# Designing a nanobody against a Nocardioides cupin protein

The target is an (S)-ureidoglycine aminohydrolase cupin domain-containing protein from Nocardioides.

Target sequence: MARQPTILEPVCTRGTPETQGDTPVNTAHFDDVAWPEAEPIADERVVSGSPQANTVVLYKDEHSELGLWQISPGEFTTVHQGYVESVTIASGRGRLVHDDGTVIELGPGSVAVLEEGWAGRWVVEETIVKSYAVITVGA

Starting nanobody, numbered sequentially along its chain: QVQLQESGGGLVQAGGSLRLSCAASGNTFLIFSFGWYRQAPGKEREFVAGILGSYTNYADSVKGRFTISRDNAKNTVYLQMNSLKPEDTAVYYCAASNVIGVISYWGQGTQVTVSS

Computed backbone of the complex, before any changes:
Amino acid sequence: MARQPTILEPVCTRGTPETQGDTPVNTAHFDDVAWPEAEPIADERVVSGSPQANTVVLYKDEHSELGLWQISPGEFTTVHQGYVESVTIASGRGRLVHDDGTVIELGPGSVAVLEEGWAGRWVVEETIVKSYAVITVGA
Amino acid sequence: QVQLQESGGGLVQAGGSLRLSCAASGNTFLIFSFGWYRQAPGKEREFVAGILGSYTNYADSVKGRFTISRDNAKNTVYLQMNSLKPEDTAVYYCAASNVIGVISYWGQGTQVTVSS
């Protein structure tokens, strides 16, 4: 008795598709993410390649942003000024290279916390999908 | 809600200098990096210079002539443009990126005209 004969109709939000940002999405599955259009990493951060990012924000408030991120191959800088980030890698391959030369290899199952002040670069070899949590510090 | 306001554009002779400023206001904690872009008539907008923390990056066409810097206390970024050439003539735009690394905010632009 578990079937629903009327399920054929999720109401389509009329002929203009609404963005996923209009309704909070609190759950997701890495294999089923409906990625929005990819956007290039800002040119000032790019070291090599043409990395493109897709993002699904699951939660955001004044102090935090939690979501999913997909990034195509390339190399670009990041500076964690004023926030800490927790990263869980679902798929892909690459590494994080700190300015002091320390390397964190990334692959499926990797978890890393990039503390406030962390500065270095992403090196993406195969498209990475991550779950991320960014929390501002000093609030 | 971030607003970016450029200033410092104008008309200058080839070989001259200008300093552009871009002041950020509003929720400035949303800003992760600044960039300067330019667009000449009939051309696509192109990257000029950018700054993230202590990292700076420049388009090849301006290296050695332009210098980007920032004053974090004033939430202001600067572009010092020296040895200007007629091909530097363009509308110059300030841009700021968000936490995921994409540009989320643009200024309205300031015109730079370099006469020969």

Every structure and effect described here rests on a computer model's prediction and rating of the interface, not on measurement.

## Around the target's Glu44

What happens when the binder's Gly50, in CDR2, is swapped to Met?

Result: Predicted affinity decreases sharply. Gly50 only grazes the target's Glu44, and with Met the binder cannot be placed reliably. There may be too little room here for a long side chain.

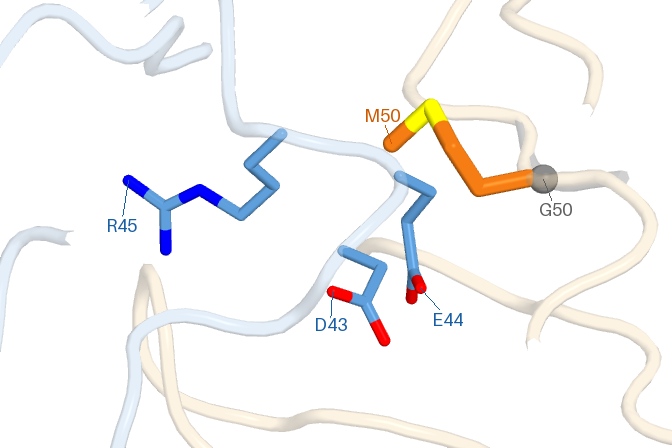
Gly50 to Met, overlaid on the earlier pose, with the old residue gray, the new one orange and target Asp43, Glu44 and Arg45 blue. Here and below, any dashes link polar atoms that lie close in one sampled model; the text goes by what most predictions agree on, which may be fewer bonds.

What about Gly50 to Pro?

Result: This design is a far poorer predicted binder than the running best, again with no dependable pose. Met and Pro both add bulk and restrict the backbone, so glycine's small size or flexibility may matter.

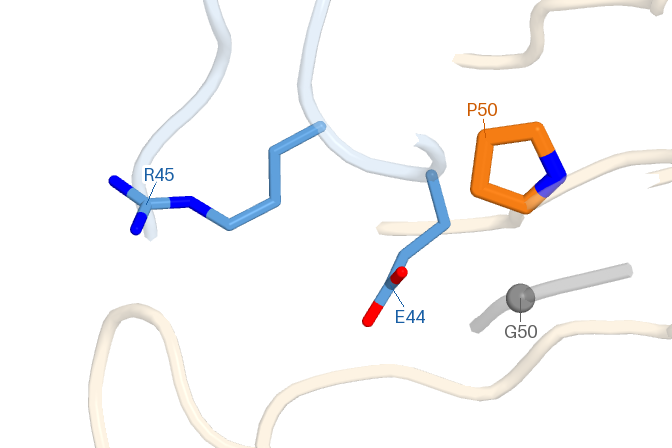
Gly50 to Pro, beside target Glu44 and Arg45.

How does Asn57 to Tyr, also in CDR2, fare?

Result: The swap is expected to reduce affinity greatly. Asn57 lightly touches target Asp43, Glu44 and Val46, while the Tyr design has no trustworthy placement. A rigid ring may fit this acidic patch badly.

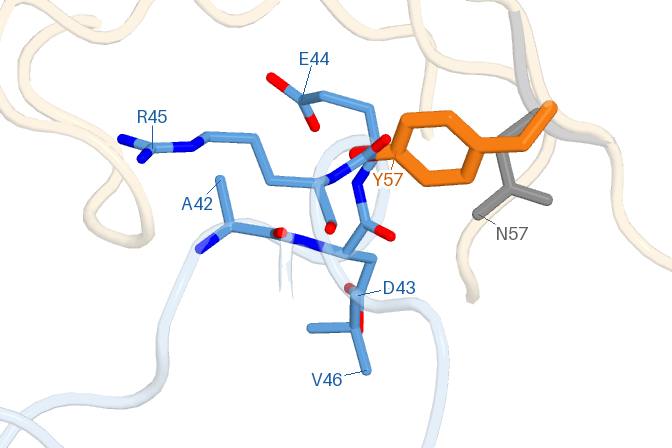
Asn57 to Tyr, overlaid on the earlier pose near target Asp43, Glu44 and Val46.

What does Phe34 to Ser do in CDR1?

Result: Predicted affinity decreases steeply, and the pose becomes uncertain. Phe34 hardly reaches target Glu44, so its contacts do not explain the loss. The ring may instead support the nanobody's own fold.

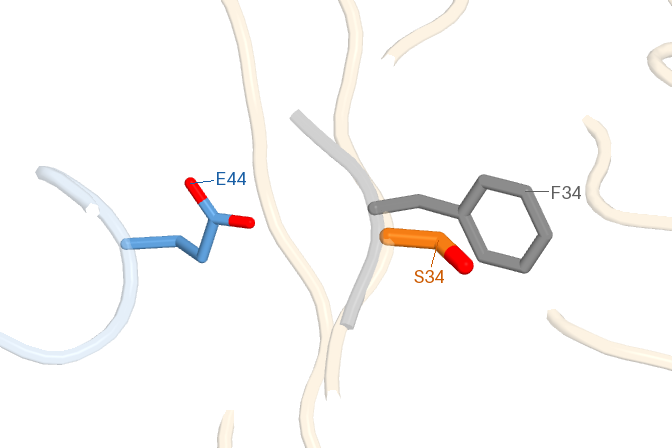
Phe34 to Ser, with target Glu44.

## CDR3 beside the target's Val134 and Glu39

What follows from swapping the binder's Val99 to Glu?

Result: The design is a much poorer predicted binder. Val99 rests against target Val134, whereas Glu yields no reliable complex. Burying a charge at this hydrophobic contact is probably costly.

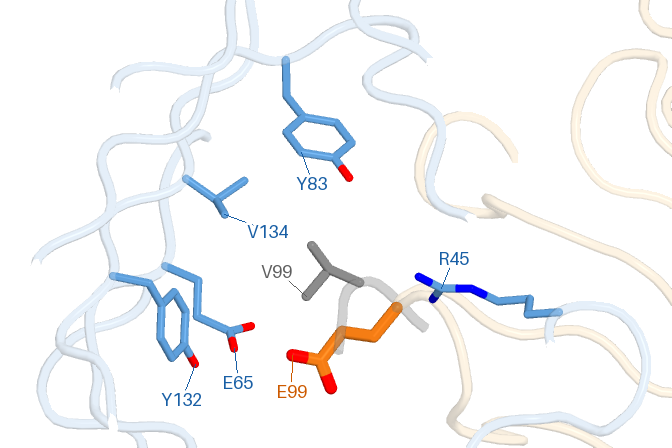
Val99 to Glu, overlaid on the earlier pose near target Glu65, Tyr83 and Val134.

And the binder's Val102 to Leu?

Result: Predicted affinity is essentially unchanged. Either side chain lies against target Glu39, so the extra carbon appears to add little. The starting design remains the running best.

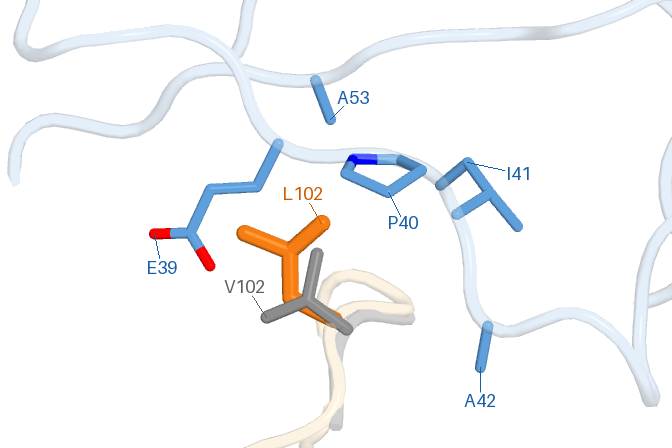
Val102 to Leu, near target Glu39, Pro40 and Ala42.

## CDR1 and CDR2 along the target's Asp43 to Arg45 stretch

What is the effect of Phe32 to Asp, in CDR1?

Result: Predicted affinity increases greatly, making this the running best. Phe32 simply leans on target Tyr83. Asp keeps that contact, hydrogen-bonds to Tyr83 and forms a salt bridge with target Arg45, probably satisfying polar groups that a phenyl ring serves poorly.

Elsewhere, binder Ser97 gains a hydrogen bond to target Arg45, and binder Phe29 settles against target His63 and Thr136. Binder Tyr37 loses its hydrogen bond to target Glu44.

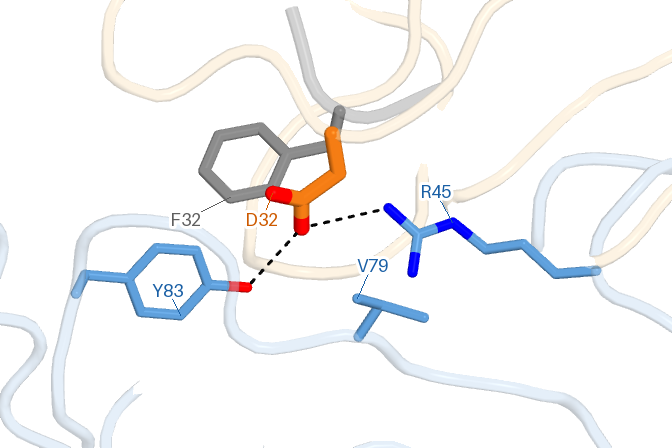
Phe32 to Asp, with target Arg45, Val79 and Tyr83.

With Asp32 carried forward, how does the binder's Asn57 to Arg fare?

Result: The swap is expected to enhance affinity and joins the running best. Asn57 now rests on target Glu44, while Arg lies along both Asp43 and Glu44 and hydrogen-bonds to the target backbone at Asp43 and Val46. A long, flexible, positive side chain plausibly suits this acidic stretch, although no salt bridge is modelled.

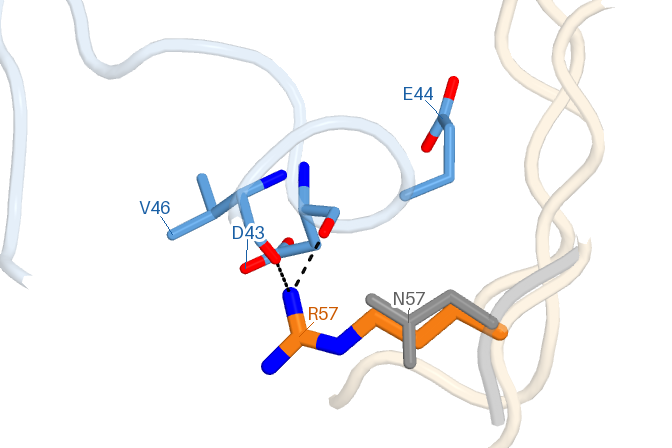
Asn57 to Arg, with target Asp43, Glu44 and Val46.

What happens with Leu52 to Gly, in CDR2?

Result: Predicted affinity decreases. Leu52 nestles against target Arg45, Thr77, Thr78 and Val79, but Gly merely brushes Val79. Among other shifts, binder Tyr55 loses its hydrogen bond to the backbone of target Gly120. The missing leucine packing is the likeliest cause.

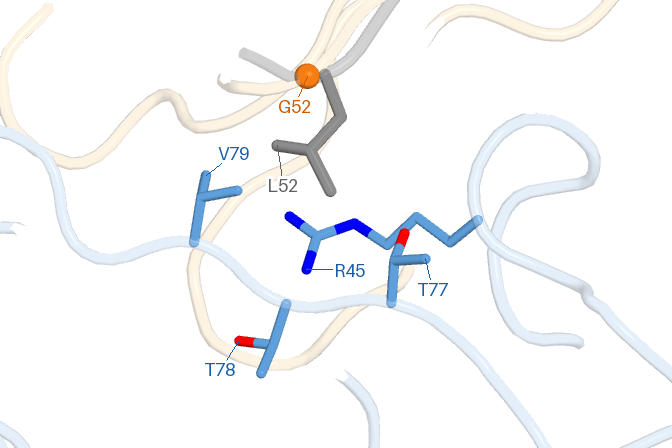
Leu52 to Gly, with target Arg45, Thr77, Thr78 and Val79.

What does Phe34 to Ser do in a binder carrying Asp32 and Arg57?

Result: It gives a poorer predicted binder than the running best. Both Phe and Ser make only glancing contact with target Glu44, which again suggests a role within the nanobody.

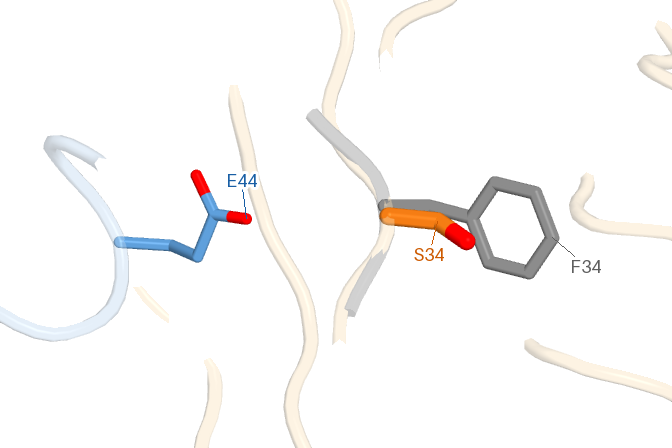
Phe34 to Ser, beside target Glu44.

## Around the target's Trp69 and Asp43

How does Ile100 to Thr, in CDR3, turn out?

Result: This design is a better predicted binder and becomes the running best. Thr keeps Ile's contacts with target Thr55 and Trp69, including a hydrogen bond between its own backbone and Trp69, but no longer rests on target Tyr132. Binder Asp32 gains packing against target Arg45, as does binder Ile103 against target Ala42. The smaller, more polar residue may let these contacts settle.

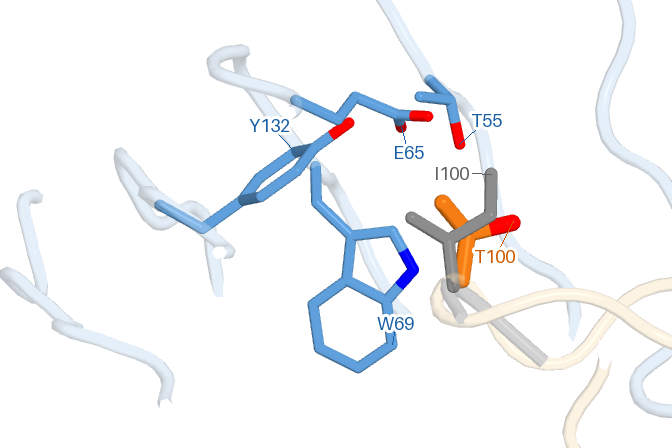
Ile100 to Thr, with target Thr55, Trp69 and Tyr132.

What comes of swapping the binder's Arg57 to Tyr?

Result: Predicted affinity decreases sharply. Tyr still touches target Glu44 and adds a hydrogen bond to target Thr77, but gives up Arg's packing and backbone hydrogen bond at target Asp43. Binder Ser33 also loses its hold on Glu44, although binder Tyr37 regains a bond there. The ring again seems ill suited to this patch.

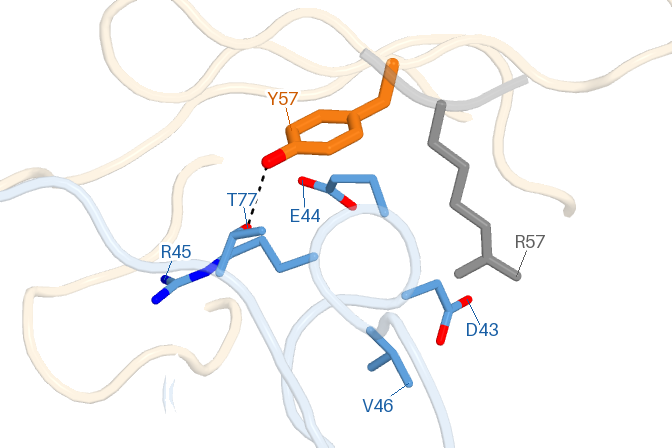
Arg57 to Tyr, with target Asp43, Glu44 and Thr77.

## Near the target's Ala42 and Lys60

What does Gly101 to Arg do in CDR3?

Result: It is expected to reduce affinity. The backbone hydrogen bond with target Ala42 survives, and the new side chain touches target Arg45 and Phe76, hydrogen-bonds to Thr78 and forms a salt bridge with Glu85. However, its charge sits near the target's positive Arg45 and Lys130. Binder Thr100 also loses packing against target Trp69, and binder Tyr55 loses contacts at target Asp99 and Gly120. Crowding and repulsion may outweigh the gains.

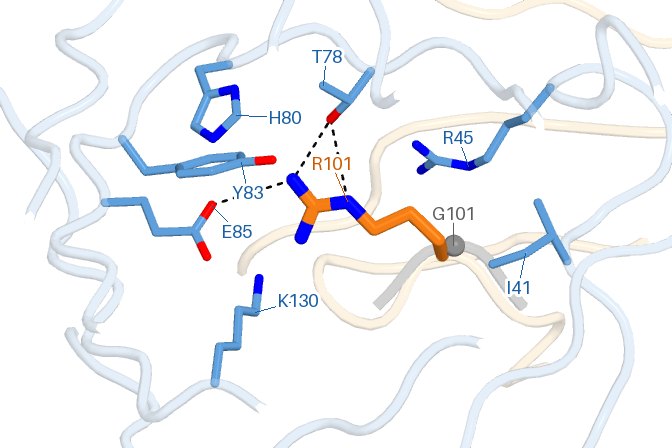
Gly101 to Arg, with target Arg45, Thr78, Glu85 and Lys130.

How about Leu30 to Tyr, in CDR1?

Result: Predicted affinity holds about steady, so the running best keeps Leu. Leu30 skims target Lys60, Glu65 and Val134, whereas Tyr presses against Lys60 and Glu65 and hydrogen-bonds to the target backbone at Asp61 and Ser64. These added contacts bring no clear benefit, perhaps because they only replace interactions with water.

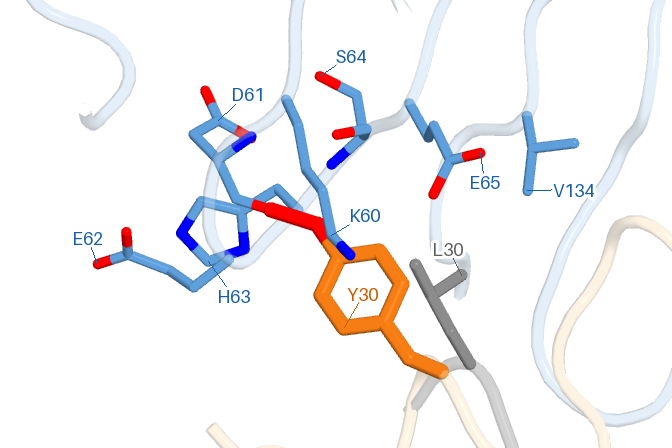
Leu30 to Tyr, with target Lys60, Asp61, Ser64 and Glu65.

What is the effect of the binder's Gly101 to Val?

Result: Predicted affinity decreases. Val retains glycine's backbone bond with target Ala42 and adds contacts with target Ile41, Arg45, Trp69 and Phe76. Yet packing is lost between binder Asp32 and target Arg45, and between binder Thr100 and target Trp69. Because neutral Val and charged Arg both disturb Thr100, bulk is the likely shared problem.

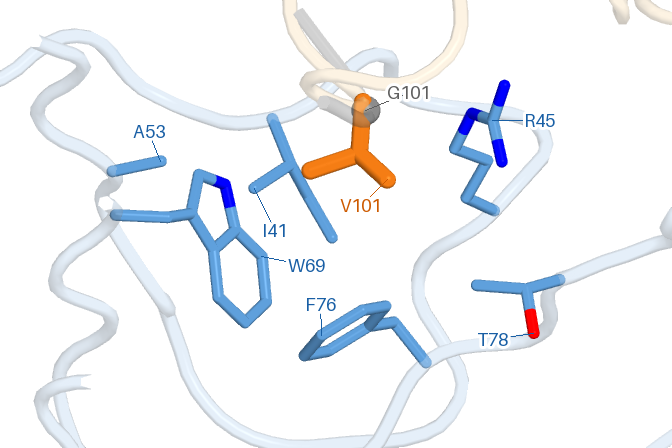
Gly101 to Val, with target Ile41, Arg45, Trp69 and Phe76.

## The whole interface

The best design overall combines Phe32 to Asp, Asn57 to Arg and Ile100 to Thr, and is a far better predicted binder than the start.

Final sequence: QVQLQESGGGLVQAGGSLRLSCAASGNTFLIDSFGWYRQAPGKEREFVAGILGSYTRYADSVKGRFTISRDNAKNTVYLQMNSLKPEDTAVYYCAASNVTGVISYWGQGTQVTVSS

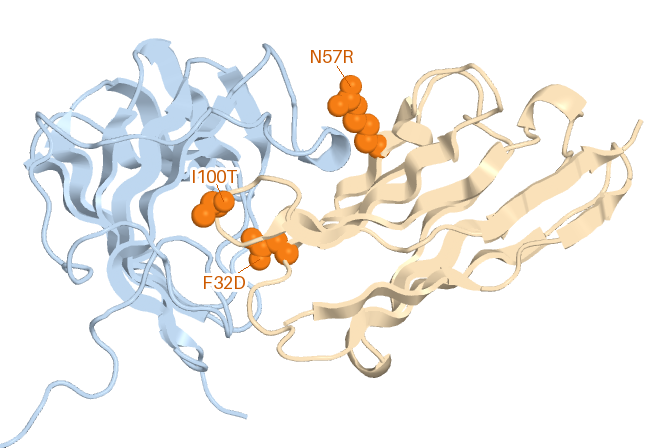
The final complex, with the target pale blue, the binder pale orange and the side chains that differ from the start as orange spheres.

The predictions favor a binder that complements the target's Asp43, Glu44 and Arg45. On the binder, that means Asp32 facing target Arg45 and Tyr83, and Arg57 reaching along the acidic pair. They also favor hydrophobic Leu52 and Val99 for packing, and Thr over Ile at position 100, beside target Trp69. Binder Ser33, Tyr37, Phe47 and Tyr55 supply further modelled contacts, though no swap tests them.

In the binder, the predictions argue against added bulk at Gly50 or Gly101, Tyr at 57, Glu at 99, and trimming Phe34 or Leu52. Positions 30 and 102 tolerate the swaps tried without benefiting. Extra contacts alone are not expected to enhance affinity, especially when they displace existing ones.